Side-chain swaps in a minibinder against a DUF1330 protein

The surface this binder covers, on a DUF1330 domain-containing protein from Gammaproteobacteria, is mainly one face of a helix and the strand beside it. The helix mixes small nonpolar side chains with lysines and glutamates, while the strand offers a tyrosine, a valine and an arginine. The binder is a helical miniprotein of 87 residues. All structures and binding outcomes described here come from computation, and none has been measured.

Target sequence: MAAYLLAVCEVTNRTEELKEYQVKSAELIAKYGGKYVIRGPSAENIEGDGLQGKFVVLSKWQSIDDVHAFVNGDEYQNNVKHLRDGTGNYHIAIYEGA

Starting binder sequence: SLTALEIYDALAEIAAELLREKLPEETEPEVSASANALAAMVMSFRDPAEYAVKYFRNHPERKFSEEAIQIRAEIAAKLLEKYKELQ

Structure prediction before any mutation:
């Protein structure tokens, strides 16, 4: 069953470390089998303001196990995740679907 | 006009093609990982070739030969020119 990693990102402090995060996370996501399917702001907000002004990153994966290997793995947790510390507010969840 | 994701995907595809040509012994997972890193560098850094040298030389998981590093930096420079055309 395909899995999706959704990140809703509100960047409040653009640092050089955040640029490094973007490179390292792109490399690791590809290594663990993820592929971006959304990467940007909303084209249009229809209802509510919860997503207004926020950047969405959505990646598609062959299985939830692959997402877990990435997000819970030592490479991301120890070497990459901290690069976005203090840069914004992030809401991240895993979904399963078609 | 092209979206940021469309530009990213085009840059990553070009990088993967060039890696396969110049480093045919590298595996598809290795090619895919490097191609996505290079696309992200081009869209994030003013001098992505310079950054690519530092990035791959200091890579925590893989040891790249100097040839493989320089090929990646050359690819970053080519991607920058393509990125300027796509904007």
């Amino acid at each position: 069953m395909a899995a999706y990693l959704l990140a809703v990102c509100e960047v409040t402090n653009r640092t050089e470390e955040l640029k490094e995060y973007q490179v390292k996370s792109a490399e690791l996501i590809a290594k663990y089998g993820g592929k971006y399917v959304i990467r940007g702001p909303s084209a249009e907000n229809i209802e509510g303001d919860g997503l207004q002004g926020k950047f969405v990153v959505l990646s598609k994966w062959q299985s939830i196990d692959d997402v877990h290997a990435f997000v819970n793995g030592d490479e991301y947790q120890n070497n990459v995740k901290h690069l976005r510390d203090g840069t914004g507010n992030y809401h991240i969840a895993i979904y399963e679907g078609a | 006009s092209l979206t940021a994701l469309e530009i990213y995907d085009a840059l990553a595809e070009i990088a993967a093609e060039l890696l396969r040509e110049k480093l045919p012994e590298e595996t598809e997972p290795e090619v895919s990982a490097s191609a996505n890193a290079l696309a992200a560098m081009v869209m994030s850094f003013r001098d992505p070739a310079e950054y690519a040298v530092k990035y791959f030389r200091n890579h925590p998981e893989r040891k790249f030969s100097e040839e493989a590093i320089q090929i990646r930096a050359e690819i970053a420079a080519k991607l920058l020119e393509k990125y300027k055309e796509l904007q």

At the start, L5 and Y8 on the binder's first helix rest against the target strand. The second and third helices, with nearby loops, cover the target helix around V23 and E27. Every swap is made in the binder, and each mutant is built on and compared with the incumbent, the best design so far.

The first mutant is A4N, and its predicted effect is strongly negative. A4, in the first helix, has no lasting contact with the target, yet with asparagine there the binder cannot be placed reliably. No lost contact explains this, though asparagine suits a helix less well than alanine.

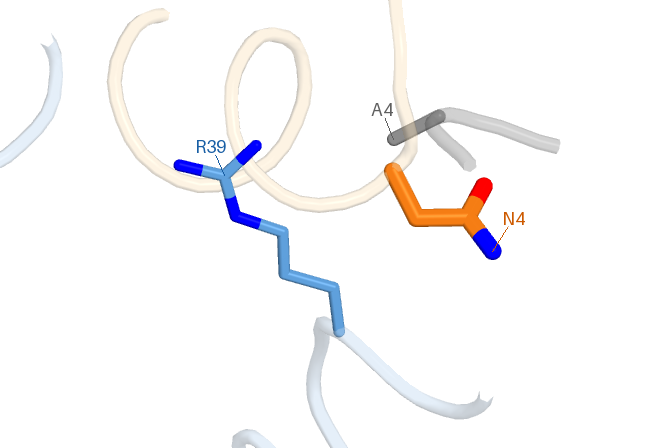
A4N near target R39, with the old side chain in gray, the new one in orange and the target in blue. Dashes in these pictures mark polar contacts in a single prediction; the discussion ignores those that don't recur across predictions.

For L5F/E61D, the predicted effect is positive, and this mutant becomes the incumbent. Where L5 touches only target V37, the phenylalanine also reaches Y36 and R39. In the loop after the third helix, the shorter D61 forms a salt bridge with target K31, although it remains near the like charge of target E75. Binder Y8, N36 and S44 also gain contacts with target R39, A26 and K19, respectively. The swaps arrive together, so neither can take the credit from this comparison.

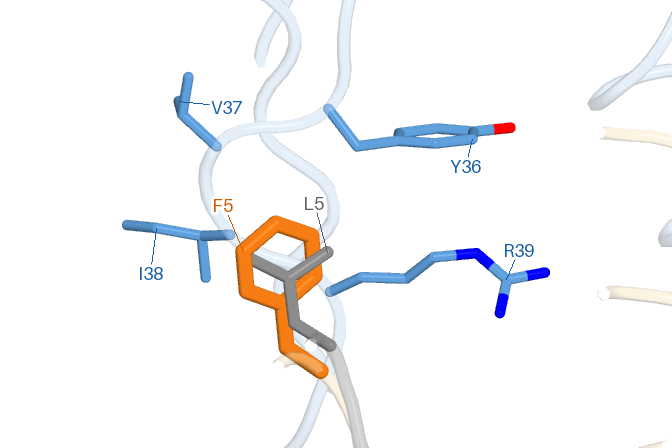
L5F beside target Y36, V37, I38 and R39.

F5W/Y55K has a strongly negative predicted effect, and no dependable model of the complex emerges. Tryptophan may be too bulky against the strand. Lysine removes the third-helix tyrosine that lies across target V23, K24 and E27 and hydrogen-bonds to E27. Either could be responsible.

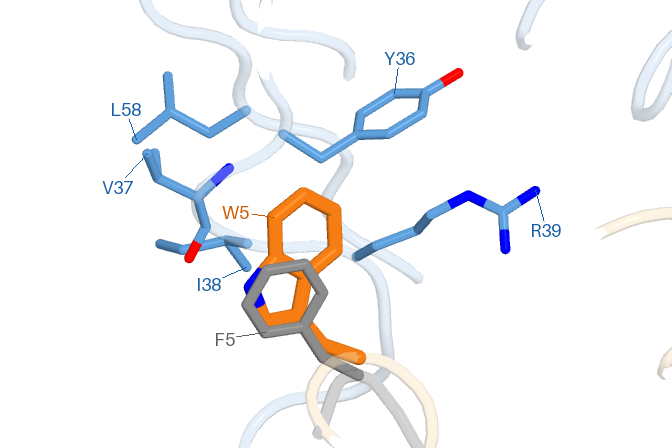
F5W laid onto the earlier design's pose, with target Y36, V37, I38, R39 and L58.

A4N is tried on the current incumbent, and the predicted effect is again strongly negative. The binder's placement is once more uncertain. The same result in two backgrounds suggests that this alanine supports the helix that presents positions 5 and 8.

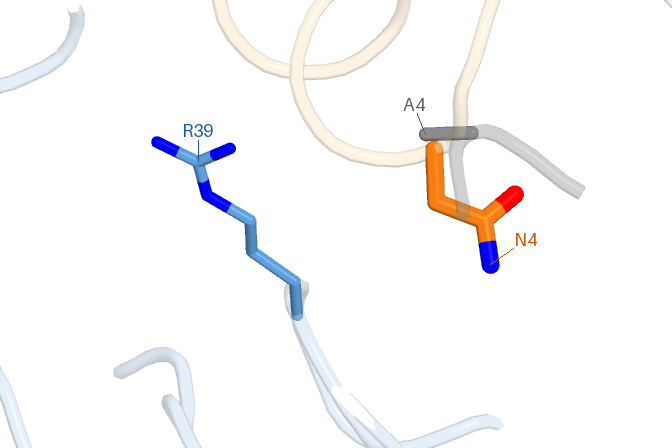
A4N shown with target R39.

With Y8F, the predicted effect is positive, and the swap is carried forward. The ring sits against target Y36 and R39 with or without its hydroxyl, but binder N36 now hydrogen-bonds to the backbone of target A26. A plausible reading is that a purely nonpolar ring fits this spot better and lets the neighboring helix settle against the target.

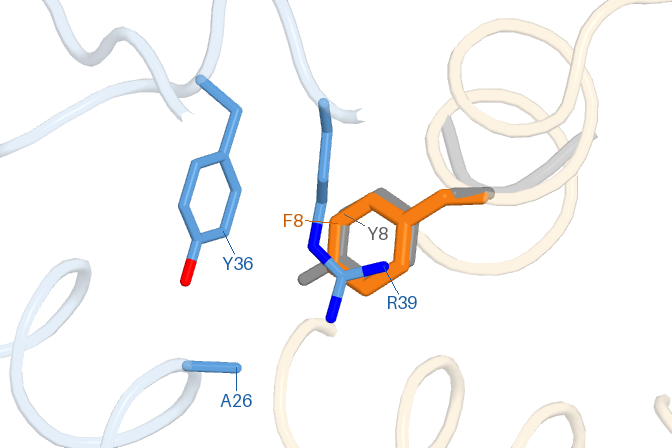
Y8F among target A26, Y36 and R39.

A37S, in the second helix, gives a strongly negative predicted effect. Both side chains lie against target E27, so the contacts alone do not explain it. The space may be too tight for an added hydroxyl, or may bury it without a good partner.

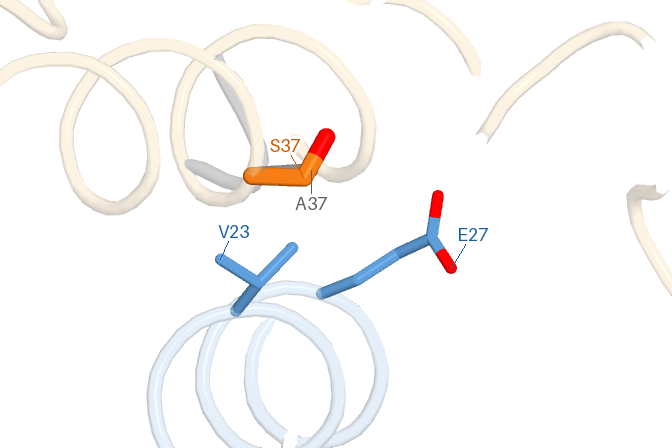
A37S facing target V23 and E27.

At the same position, the predicted effect of A37G is negative. Glycine only grazes target V23 and E27. Binder Y51 loses its hold on target V23, and binder H59 loses both its packing and its hydrogen bond to target E27. That glutamate gains a contact with binder A33 and a salt bridge with binder R62, but these evidently do not compensate. Alanine's methyl group seems to fill the space while steadying the helix.

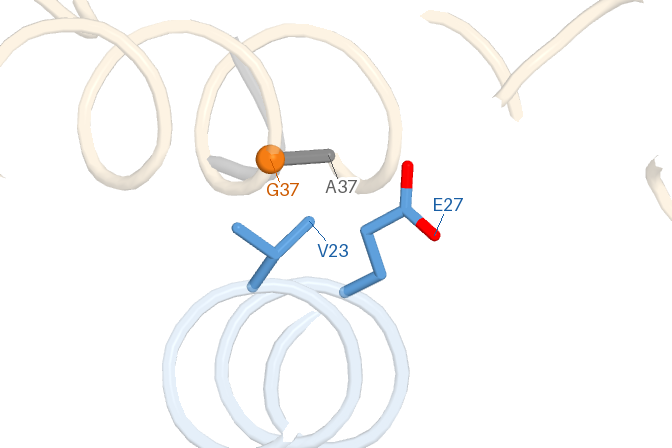
A37G facing target V23 and E27.

Next comes F56E, whose predicted effect is strongly negative. F56, in the third helix, only brushes target E27, yet the mutant has no trustworthy bound arrangement. The new acid may repel that glutamate, or losing the ring may disturb the binder's own packing.

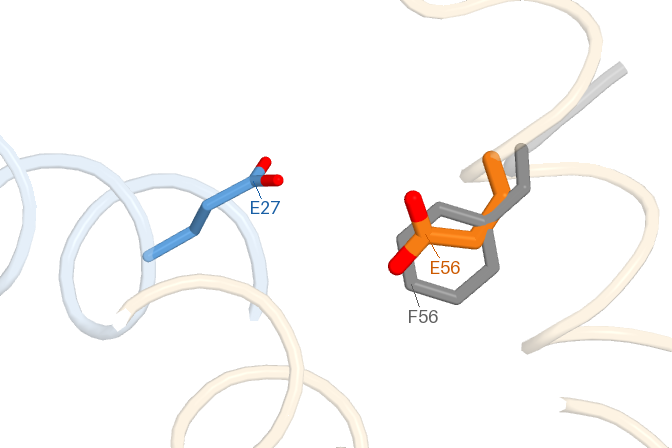
F56E overlaid on the earlier design's pose, near target E27.

Y55F is about neutral in its predicted effect, so the incumbent keeps its tyrosine. Phenylalanine still covers target V23, K24 and E27 but cannot hydrogen-bond to E27. This suggests that the ring's packing matters more than the bond made by its hydroxyl.

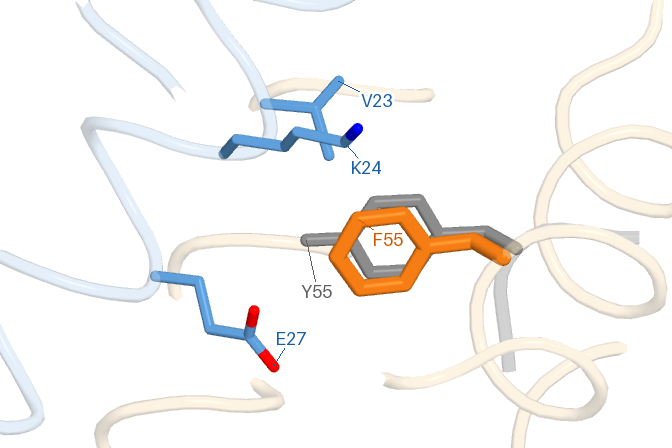
Y55F against target V23, K24 and E27.

For D61H, the predicted effect is strongly negative. Histidine touches target E75 and hydrogen-bonds to both E75 and N79, but gives up the salt bridge with target K31. Relieving a repulsion and adding hydrogen bonds looks attractive, yet pairing with the lysine appears to be worth more.

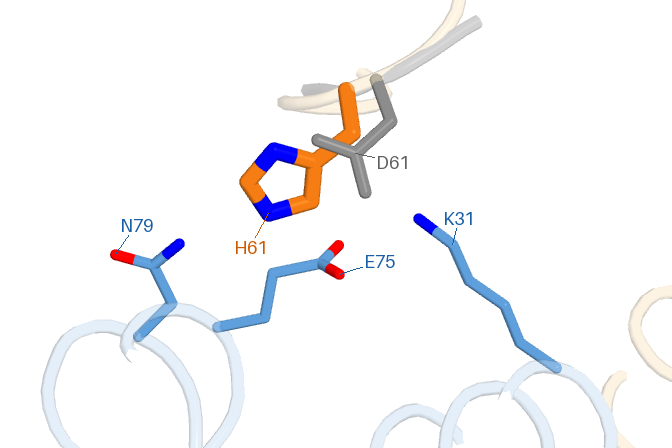
D61H with target K31, E75 and N79.

The pair F5E/S44G produces a strongly negative predicted effect. Glutamate puts a charge against nonpolar target V37 and I38 and loses the ring's contacts with Y36 and R39. At the end of the second helix, glycine drops the hydrogen bond to target Q22 and keeps only slight contact with target K19. Both swaps are plausibly costly, and their shares cannot be separated.

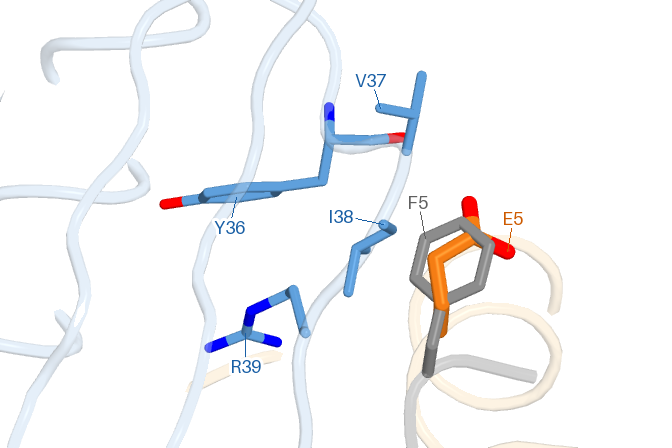
F5E beside target Y36, V37, I38 and R39.

S32N leaves predicted binding essentially unchanged and is not kept. Serine and asparagine both just skim target A30, placing this second-helix position at the rim of the interface. A new contact between binder A33 and target E27 brings no clear benefit.

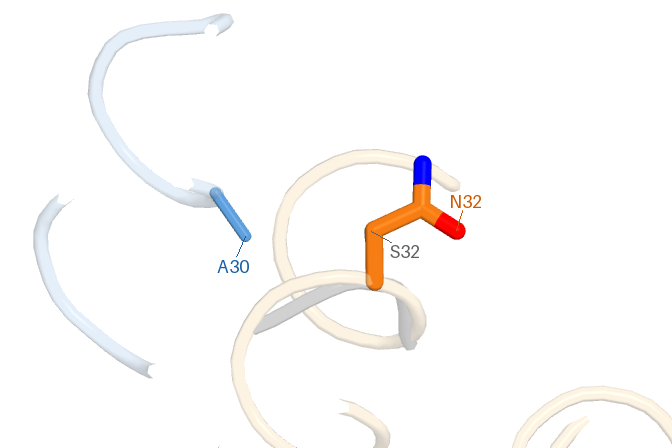
S32N near target A30.

With A16K/A49E, the predicted effect is neutral, and the incumbent stays. These positions, in the first and third helices, make no sustained contact with the target before or after, which probably explains why they accept long, charged side chains.

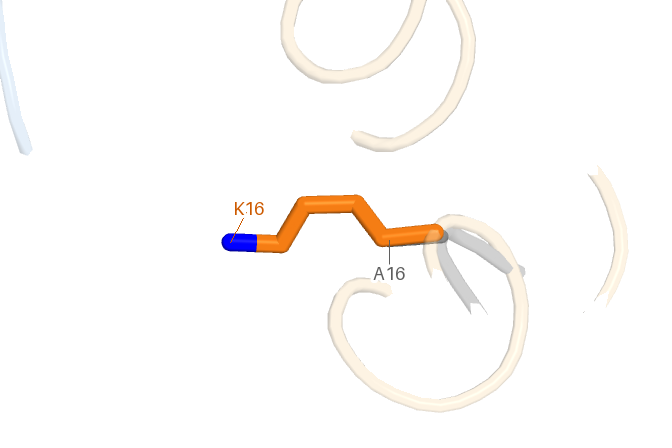
A16K, with no target residue close enough to be drawn.

F5L has a positive predicted effect, making this mutant the incumbent. Leucine, the starting residue, now rests on target Y36 and V37 and gives up phenylalanine's contact with R39. The contacts do not explain the gain, though the smaller side chain may sit more comfortably beside binder F8. The result also hints that E61D drove the earlier gain from L5F/E61D, with the caveat that position 8 has changed since.

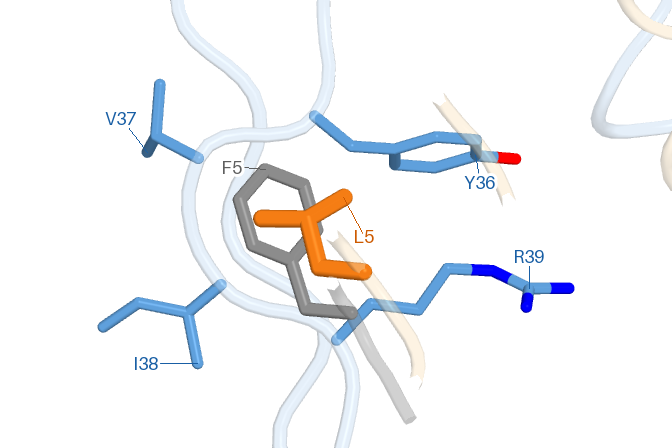
F5L beside target Y36, V37, I38 and R39.

The predicted effect of F8Y/S32E is negative. E32 makes a salt bridge with target K35, while Y8 keeps target Y36 but loses R39. Binder N36 also loses its packing and its backbone hydrogen bond at target A26. This mirrors Y8F alone and points toward the restored hydroxyl, although a cost from E32 cannot be excluded.

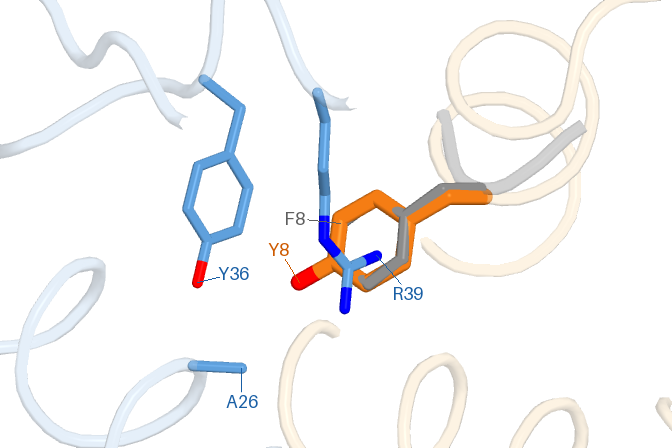
F8Y among target A26, Y36 and R39.

For A37K/Y55D, the predicted effect is strongly negative, and the binder finds no convincing position on the target. Lysine might seem a natural partner for target E27, but it enters a space where even serine fares poorly. Aspartate, meanwhile, removes the ring covering target V23 and K24 and brings a like charge toward E27. Either swap could account for the result.

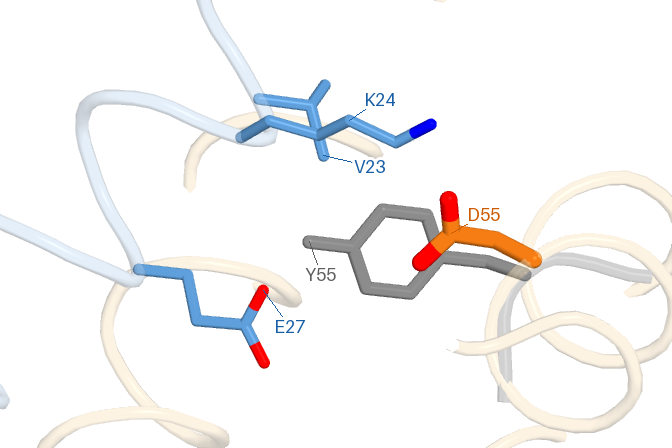
Y55D with target V23, K24 and E27.

I14L, in the first helix, has a neutral predicted effect and is not carried forward. Neither side chain engages the target consistently, and the binder seems to tolerate an exchange between nonpolar residues of equal size.

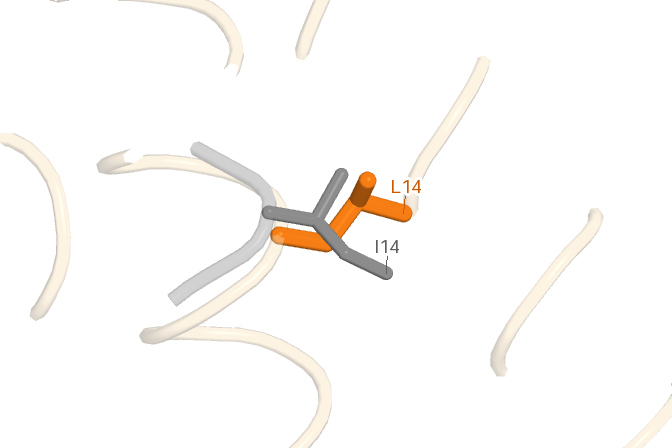
I14L, with no target residue near enough to appear.

L5P/A37G yields a strongly negative predicted effect. Proline touches target V37 and I38 in place of Y36 and V37, and glycine hardly reaches the target helix. As with A37G alone, binder A33 and R62 engage target E27 while binder H59 loses its hydrogen bond there. Binder F45 and Y51 both come away from target V23. Glycine is already unfavorable by itself, and proline probably adds to the cost by distorting the first helix.

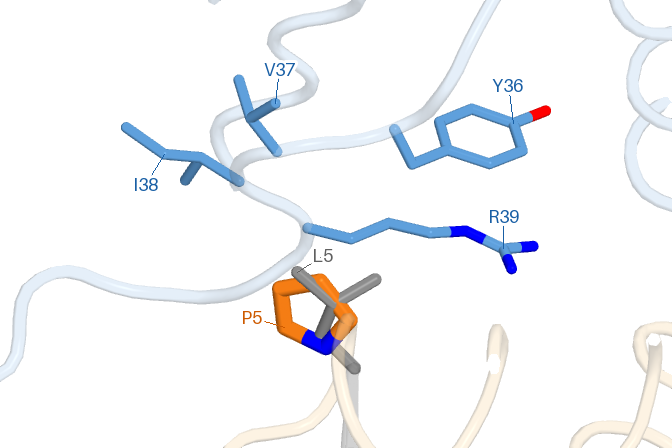
L5P beside target Y36, V37, I38 and R39.

With M41W, the predicted effect is strongly negative. M41, in the second helix, presses against target V23, and with tryptophan the complex can no longer be modelled with confidence. A large, rigid ring probably cannot fit the space that flexible methionine occupies.

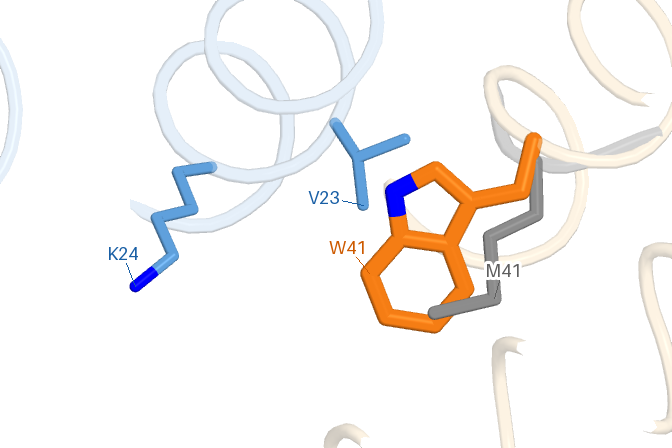
M41W placed on the earlier design's pose, near target V23 and K24.

The best design overall is the incumbent left by F5L. With position 5 back at leucine, it differs from the start only by Y8F/E61D. Its predicted binding is far better than the start's, and its interface is modelled with confidence.

Final binder sequence: SLTALEIFDALAEIAAELLREKLPEETEPEVSASANALAAMVMSFRDPAEYAVKYFRNHPDRKFSEEAIQIRAEIAAKLLEKYKELQ

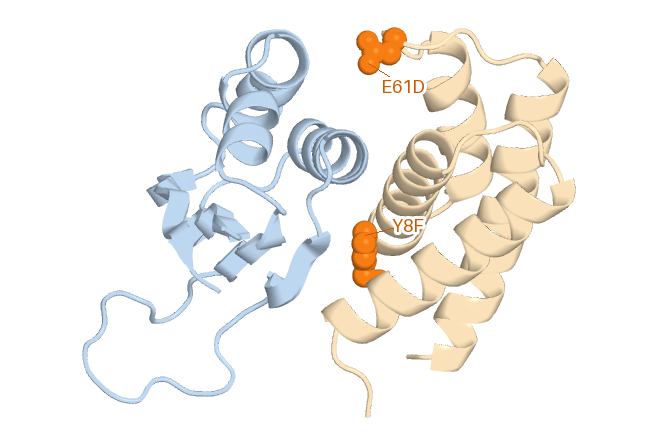
The whole final complex, with the target in pale blue, the binder in pale orange and the side chains that differ from the start as orange spheres.

Along the target strand, the predictions favor nonpolar side chains: leucine at binder position 5 against target Y36 and V37, and phenylalanine at position 8 against target Y36 and R39. On the target helix, they favor enclosing V23 with binder A40, M41, F45, Y51 and an aromatic ring at 55, where tyrosine and phenylalanine serve about equally. Opposite target E27, position 37 does best as alanine.

Around this packing, the favored design has a short acid at binder position 61 paired with target K31. It also keeps hydrogen bonds from binder N36 to the backbone of target A26, from S44 to target Q22 and from H59 to target E27, though none of these is tested alone. Binder positions 14, 16, 32 and 49 show some tolerance but offer no gain. The predictions argue against tryptophan at 41, serine or glycine at 37, histidine at 61 and, on the evidence of paired swaps, a charge at 5 or 55 or proline at 5. They also favor keeping binder A4 and F56, which appear to matter despite having little or no contact with the target.